The target is the antitoxin Xre/MbcA/ParS-like toxin-binding domain-containing protein from Rhizobium sp. NFR07, or possibly one domain of it.

Target sequence: MPKERSRPVVSEMQVVTRAATTAAALLGIDDHALAEILGLQEVSVQRMQCLDHLLEKGSEPFERALLLIGVFRNLHAMGVGEEEAARSWLGRHNRALGAVPADMIRTRTGLVDVLDYLMSCAAAEDSSGLLPA

Starting nanobody, numbered sequentially along the chain: QVQLVESGGGLVRTGGSLRLSCAASGSISIPSSRKWYRQAPGLQREWIATIYRSGATFYASSVEGRFTGSRENEETVYLYLNNLEPEDTAVYYCEVYDYSSRRSYWGQGTQVTVSS

Structure prediction before any mutation:
């Protein structure tokens, strides 16, 4: 039956899983680091690349993935528009946060603080306050 | 039911100081840092400070060096307003965002009035 060959419905879990691996790649985060950021084993992250492992809605890894995706989106929207600038920002000590953002994102609390920093920069009067070194 | 309550506003002379507090109650699944805003008469609400969950702080240039934020705990933060000027007259609000529900929660605001 032709109708039964229609494209499968893409679930929220598939969308978030794909977005998380895409964000990680663009931010220069390898599978080992992504596993630590999400609180997963590295093999699970490797399987996420082909959607053999999906982030479960409501789980801690799913929530951390949403935060990481938010970090990527804000950096991309407010930064220089290049992957290099985003990767450089994550790797440098940030004076306002008092730490290196790449290290901070390895915990839930640090992920939230990094995201909030980026959103606070967006709330500033103009882009001059965005991404201070 | 999430509720934020600001307090500590009042009337103060130029050069004076005040301590504002913001206490959050209720359950927030994934709470953001606590943000302070102010709205002067006839102006748009402006962001002035963020107090991160780590205790680190970040300020708008208009208040940097004069205002200091601090976090007592997950529920309560403070904003110390020093060397106040008449231009600091505004209603001061605190805000927290829940990343799980994608909702912002605001307090009722506390009035700060700086006389010359």
């Amino acid at each position: 039956m032709p109708k039964e060959r229609s494209r499968p419905v893409v679930s929220e879990m598939q969308v978030v899983t794909r977005a998380a691996t895409t964000a990680a790649a663009l931010l220069g985060i390898d599978d080992h680091a992504l596993a630590e950021i999400l609180g997963l084993q590295e093999v699970s992250v490797q399987r996420m690349q082909c959607l053999d492992h999906l982030l479960e809605k409501g789980s801690e890894p799913f929530e951390r993935a949403l935060l990481l995706i938010g970090v990527f989106r804000n950096l991309h929207a407010m930064g220089v528009g290049e992957e290099e600038a985003a990767r450089s920002w994550l790797g440098r000590h940030n004076r306002a946060l008092g730490a290196v953002p790449a290290d901070m994102i390895r915990t839930r609390t640090g992920l939230v603080d990094v995201l909030d920093y980026l959103m606070s920069c967006a709330a500033a009067e103009d882009s001059s306050g965005l991404l201070p070194a | 039911q999430v509720q934020l309550v600001e307090s500590g506003g009042g009337l103060v002379r130029t050069g004076g100081s005040l301590r504002l507090s913001c206490a959050a109650s209720g359950s927030i699944s994934i709470p953001s840092s606590r943000k302070w805003y102010r709205q002067a008469p006839g102006l748009q609400r402006e962001w002035i400070a963020t107090i991160y969950r780590s205790g680190a702080t970040f300020y708008a240039s208009s208040v940097e060096g004069r205002f200091t934020g601090s976090r007592e705990n997950e529920e309560t933060v403070y904003l110390y307003l020093n060397n106040l000027e008449p231009e600091d007259t505004a209603v001061y609000y605190c805000e927290v965002y829940d990343y799980s529900s994608r909702r912002s929660y605001w307090g009722q605001g506390t009035q700060v009035t700086v006389s010359s």

Every structure and outcome here is a computed prediction, untested by experiment.

The first variant changes the nanobody from S to V at position 33, T to Q at 50, T to V at 57 and Y to L at 99. In the starting design, S33 and Y99 hydrogen-bond to target D116, and Y99 also packs against L67, V112, L115 and M119. T50 bonds to target S120, while T57 grazes A96. The variant ranks far lower, and the start remains the template, the best design so far. No reliable pose emerges. Removing both hydroxyls near D116 may be costly, but the four mutations cannot be judged separately.

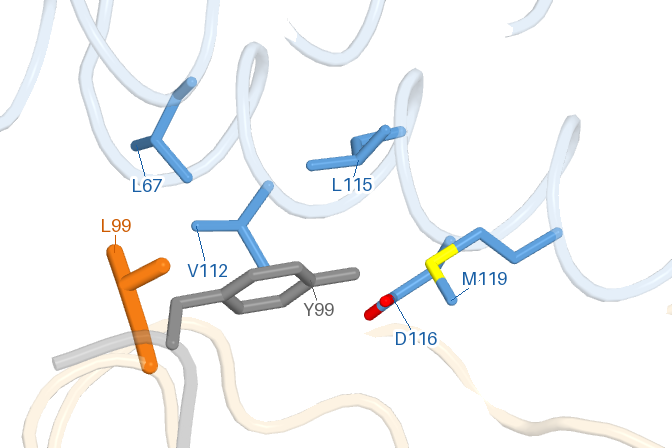
Y to L at position 99, overlaid on the earlier pose, with the old side chain gray, the new one orange and target L67, V112, L115, D116 and M119 blue. These views use one predicted model apiece and draw its polar contacts as dashes; some don't hold up in repeat predictions, and the text doesn't count them.

Next come S to N at position 32, S to V at 33 and K to N at 35. All three original residues meet target D116: S32 lightly, S33 through hydrogen bonds and K35 through a salt bridge. This variant falls far behind in the prediction, with no dependable placement. Neutral asparagine cannot replace lysine's charge, which may be part of the reason.

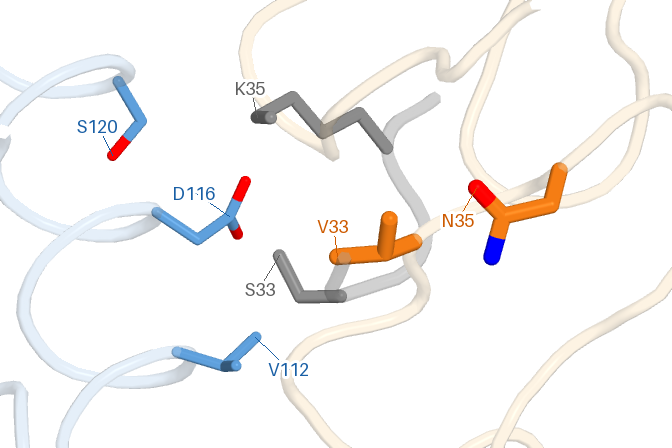
S to V at position 33 and K to N at 35, near target V112, D116 and S120.

A single mutation, S to R at position 54, alters a CDR2 residue that makes a backbone hydrogen bond with target D113. It is predicted to destabilize the complex greatly. The pose is too uncertain to show why, and arginine could in principle keep a backbone bond.

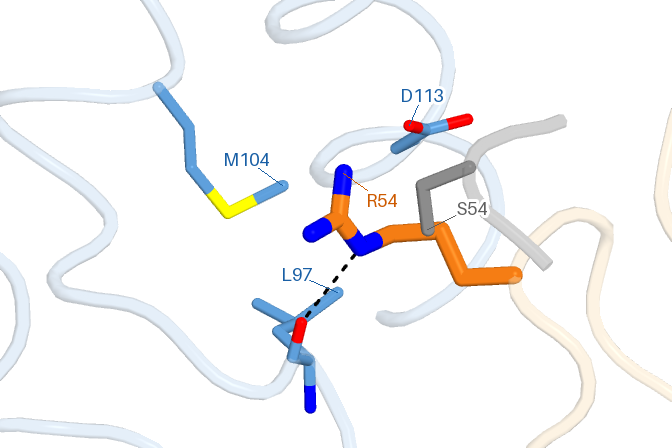
S to R at position 54, with target L97, M104 and D113.

F to E at position 58 replaces a ring that rests against target A96 and Y117. The variant ranks higher and becomes the template. E58 keeps the A96 contact but no longer packs against Y117, so the contacts do not explain the gain. Perhaps this site is exposed enough to suit a polar side chain.

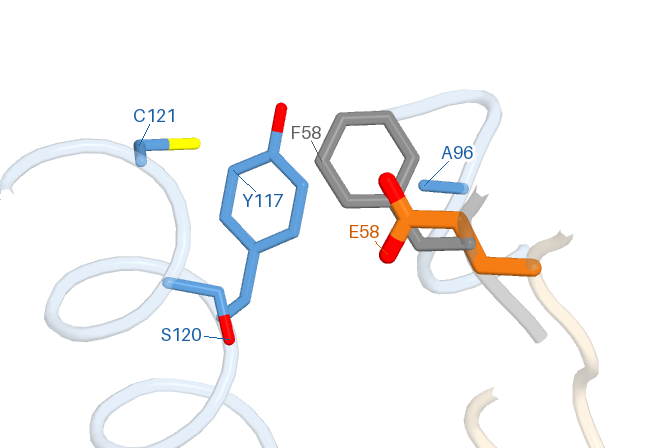
F to E at position 58, beside target A96, Y117, S120 and C121.

With E58 in place, K to R at position 35 changes the residue that forms a salt bridge with target D116. The result ranks far below the template. R35 hydrogen-bonds to target S120 instead, and the pose shifts: nanobody I30 loses target E63, and nanobody Y52 loses L97 and D113. The charge is unchanged, so arginine's longer reach and broader tip probably fit poorly.

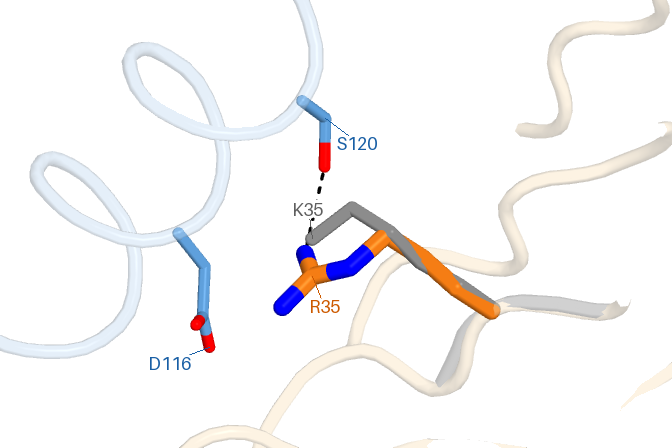
K to R at position 35, with the old binder overlaid on the new pose near target D116 and S120.

Another variant combines S to W at position 32, S to Y at 33, S to L at 54 and E to G at 58. S32 brushes target V112 and D116, S33 bonds to D116, S54 bonds to D113, and E58 touches A96. The prediction puts it far behind and gives no trustworthy pose. Two large rings in place of serines could crowd the target helix, though neither is tested alone.

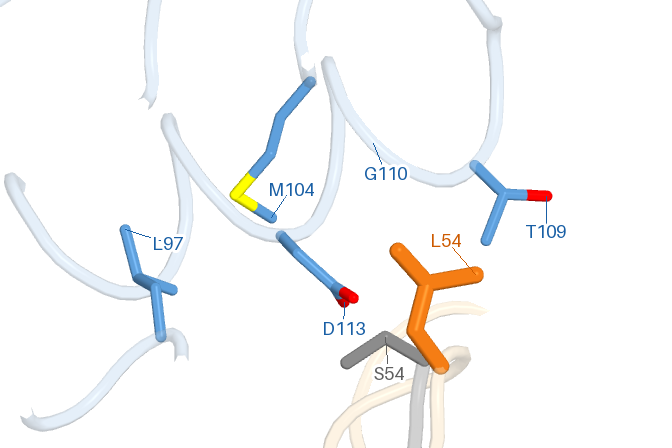
S to L at position 54, overlaid on the earlier pose among target L97, M104, T109, G110 and D113.

I to V at position 30 is tried with S to G at 32, T to S at 57 and Y to I at 99. I30 packs against target E63 and R108, S32 and T57 make only glancing contacts, and Y99 covers a hydrophobic patch while bonding to D116. Together the mutations are predicted to destabilize the complex severely. V30 only skims the target, and I99 retains just L115. New packing by nanobody R53 on target V112 and nanobody Y97 on target M119 apparently cannot make up for the smaller side chains.

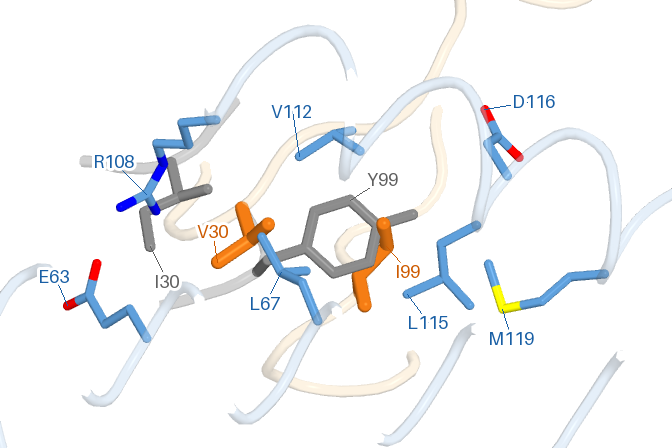
Y to I at position 99 and I to V at 30, facing target E63, L67, R108, V112, L115, D116 and M119.

The following variant carries I to F at position 30, R to M at 34, R to N at 53 and S to R at 54. I30 lies against target E63 and R108, and R34 has no lasting contact. R53 packs on target T109, and both it and S54 make backbone bonds with D113. This set comes out ahead, and all four mutations enter the template.

F30 now also reaches target R64, L67 and V112, N53 adds a hydrogen bond to D113, and R54 packs against M104. Elsewhere, nanobody Y52 gains packing on target D116, while nanobody Y99 loses M119. The ring's wider coverage and the extra bond are plausible contributors. R54 ranked far lower on its own, so its effect seems to depend on its surroundings, perhaps on whether position 53 is also arginine.

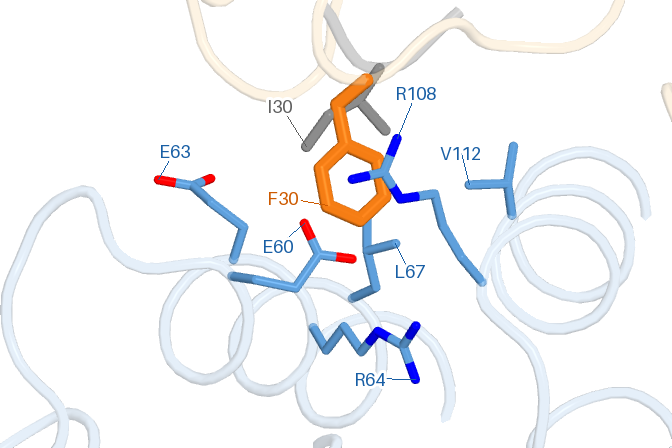
I to F at position 30, against target E60, E63, R64, L67, R108 and V112.

On this template, the mutations are I to T at position 28, F to Y at 30, S to G at 33 and R to S at 54. I28 makes no steady contact, F30 spans the target from E63 to V112, S33 bonds to D116, and R54 meets M104 and D113. The variant ranks much lower and cannot be placed with confidence. Burying a hydroxyl at position 30 is one possible cost, but the cause is unresolved.

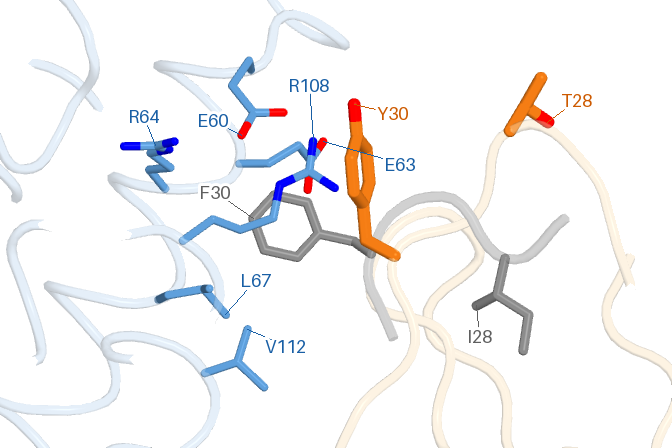
F to Y at position 30 and I to T at 28, overlaid on the earlier pose by target E60, E63, R64, L67, R108 and V112.

Y to S at position 99 shrinks the CDR3 residue that packs against target L67, V112 and L115 and bonds to D116. A large destabilization is predicted, with no reliable pose. Serine keeps a hydroxyl, but it presumably lacks both the reach to use it and the surface to cover the hydrophobic patch.

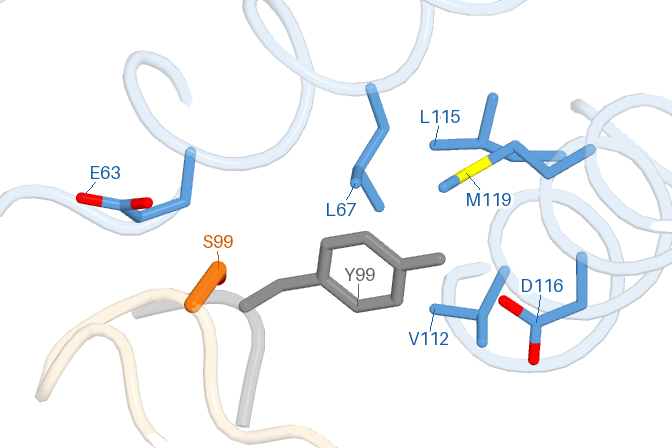
Y to S at position 99, overlaid on the earlier pose with target E63, L67, V112, L115, D116 and M119.

S to D at position 32 changes a residue in only faint contact with target V112 and D116. It comes out far behind in the prediction, and the placement is uncertain. Repulsion from D116 is a likely reason, since even a lightly touching position can bring a charge close to the target.

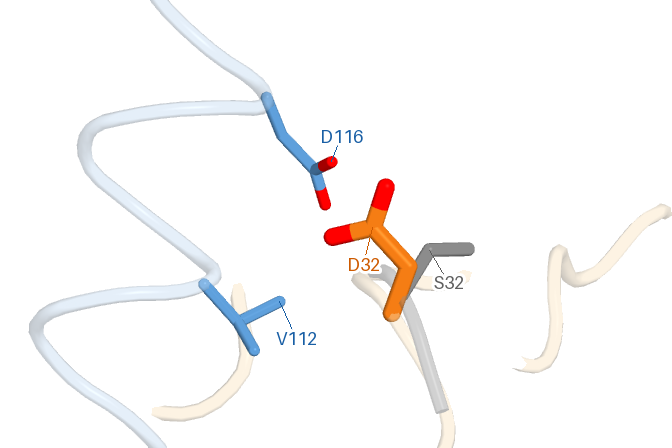
S to D at position 32, overlaid on the earlier pose near target V112 and D116.

Three mutations follow: S to G at position 33, R to L at 54 and T to I at 57. S33 bonds to target D116 through both backbone and side chain, R54 touches M104 and bonds to D113, and T57 has no persistent contact. The combination is predicted to stabilize the complex and is carried forward as the template.

G33 and L54 keep their backbone bonds, L54 packs against target T109, and I57 grazes A96. Nanobody K35 regains a salt bridge with D116 that had lapsed, and nanobody N53 packs against D113. Glycine may leave room for that salt bridge, so the serine hydroxyl appears dispensable. Still, G33 and L54 each appeared in a much poorer variant, and neither can take the credit alone.

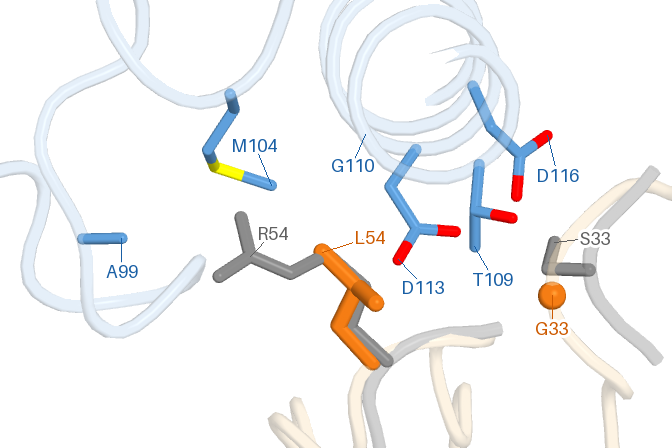
R to L at position 54 and S to G at 33, with target A99, M104, T109, G110, D113 and D116.

G to D at position 33 adds a side chain where the backbone bonds to target D116. The variant ranks far lower, without a credible pose. Aspartate probably brings both crowding and a like charge to a close approach.

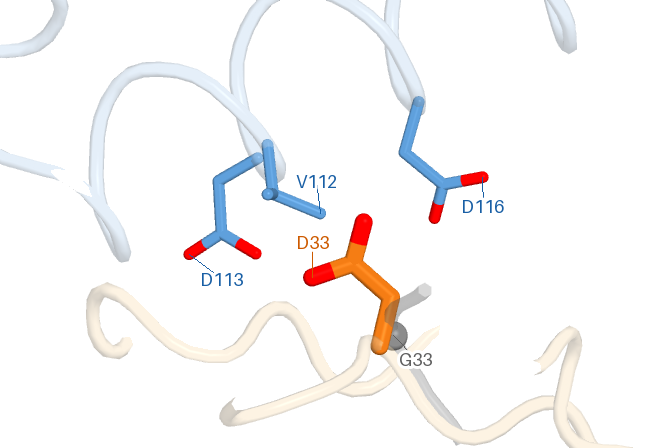
G to D at position 33, overlaid on the earlier pose beside target V112, D113 and D116.

S to Q at position 29 is joined by Y to W at 52 and A to Y at 56. S29 makes a backbone bond with target R108, Y52 packs against L97, D113, D116 and Y117, and A56 touches L97. This variant comes out behind the template. Those contacts survive, and W52 and Y56 add bonds to the backbone of target A96 and R95, respectively. Y56 and L54 also pack more widely, although nanobody E58 loses a contact with target Y117 that it has in the template. The added contacts do not translate into a better prediction, and the reason is unclear.

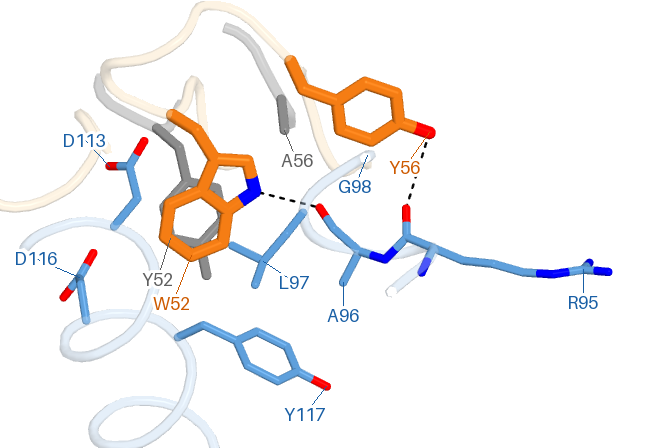
Y to W at position 52 and A to Y at 56, along target R95, A96, L97, G98, D113, D116 and Y117.

N to K at position 53 replaces a residue that packs against target T109 and D113 and bonds to D113 through backbone and side chain. The mutation is predicted to destabilize the complex. K53 keeps the backbone bond and reaches target V112, but it loses the side-chain bond and forms no salt bridge. A short amide seems better placed for D113 than a long, charged chain.

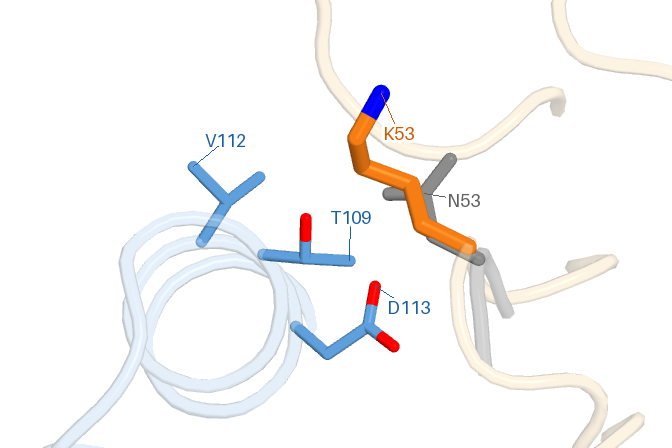
N to K at position 53, next to target T109, V112 and D113.

A further variant has T to K at position 50, Y to R at 52 and Y to F at 99. T50 barely meets target D116, Y52 lies across L97, D113, D116 and Y117, and Y99 pairs hydrophobic packing with its D116 bond. It ranks lower. K50 and R52 both form salt bridges with D116, and K50 bonds to S120, but nanobody K35 loses its own bridge. R52 gives up target L97 and D113, while F99 adds M119 but cannot hydrogen-bond. The new charges may simply compete for one carboxylate.

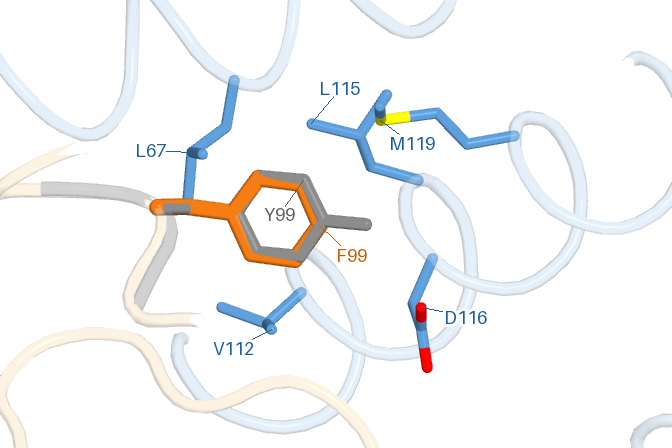
Y to F at position 99, against target L67, V112, L115, D116 and M119.

Y to R at position 99 again changes the ring that covers target L67, V112 and L115 and bonds to D116. The prediction places it far behind. R99 keeps that packing, adds M119 and forms a salt bridge with D116. However, nanobody K35 loses its bridge and nanobody Y52 loses target L97. A flexible, charged chain probably suits this patch less well than a flat ring, and it may displace K35.

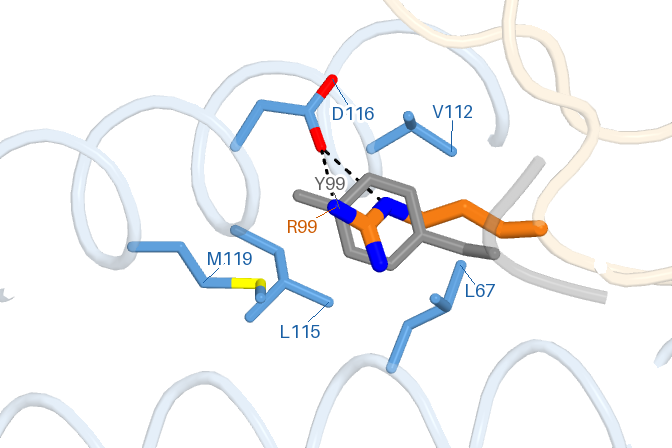
Y to R at position 99, with target L67, V112, L115, D116 and M119.

P to L at position 31 comes with T to L at 50, Y to W at 52 and Y to L at 99. P31 and T50 lightly touch target V112 and D116, respectively, Y52 packs between L97 and Y117, and Y99 joins the hydrophobic patch to D116. The variant ranks far below the template. L31 still only grazes V112, L50 makes no steady contact, and W52 again bonds to the backbone of target A96. L99 keeps the hydrophobic contacts but loses D116, as does nanobody K35. Weaker engagement of D116 may outweigh the extra packing by nanobody S29 and L54.

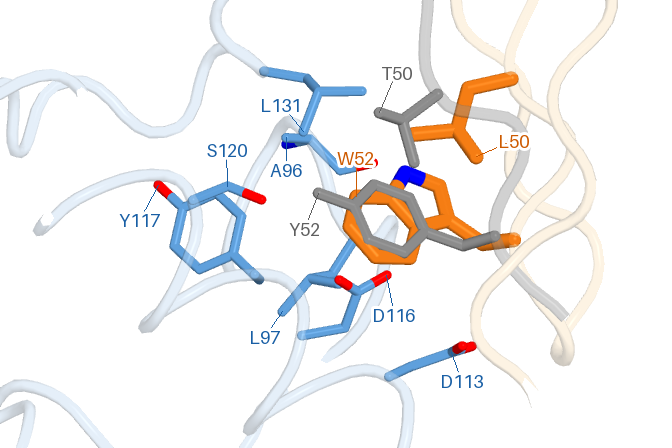
Y to W at position 52 and T to L at 50, near target A96, L97, D113, D116, Y117, S120 and L131.

The best design is therefore the template carrying F30, G33, M34, N53, L54, I57 and E58. It ranks far higher than the start, and its interface is predicted with confidence.

Final sequence: QVQLVESGGGLVRTGGSLRLSCAASGSISFPSGMKWYRQAPGLQREWIATIYNLGAIEYASSVEGRFTGSRENEETVYLYLNNLEPEDTAVYYCEVYDYSSRRSYWGQGTQVTVSS

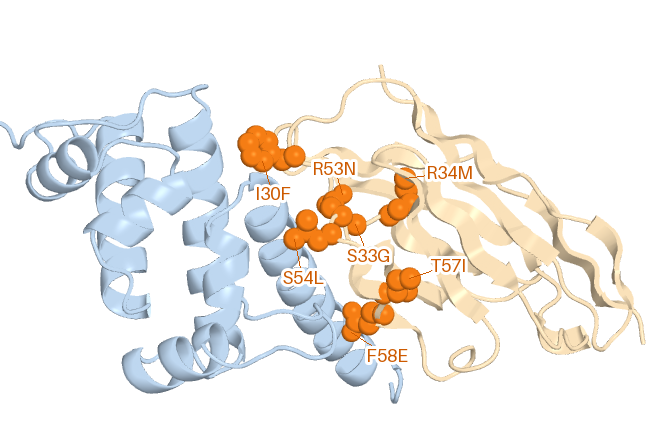
The whole final complex, with the target pale blue, the binder pale orange and side chains that differ from the start as orange spheres.

The predictions favor a binder that surrounds two aspartates on one target helix. Target D116 takes a backbone bond from nanobody position 33, a salt bridge from lysine at 35 and a hydrogen bond from tyrosine at 99. Target D113 takes backbone bonds from positions 53 and 54, with asparagine preferred to lysine at 53.

Aromatic rings supply most of the packing. Nanobody F30 covers target E63, L67, R108 and V112, nanobody Y52 lies against L97 and Y117, and nanobody Y99 covers L67, V112 and L115. Every variant that replaces Y99 ranks lower. Glutamate is favored over phenylalanine at 58, while the preference at 54 depends on context.

The predictions argue for keeping positions 32 and 33 small and free of negative charge. They also disfavor arginine at 35 or 99, and added positive charges that cost K35 its salt bridge with target D116.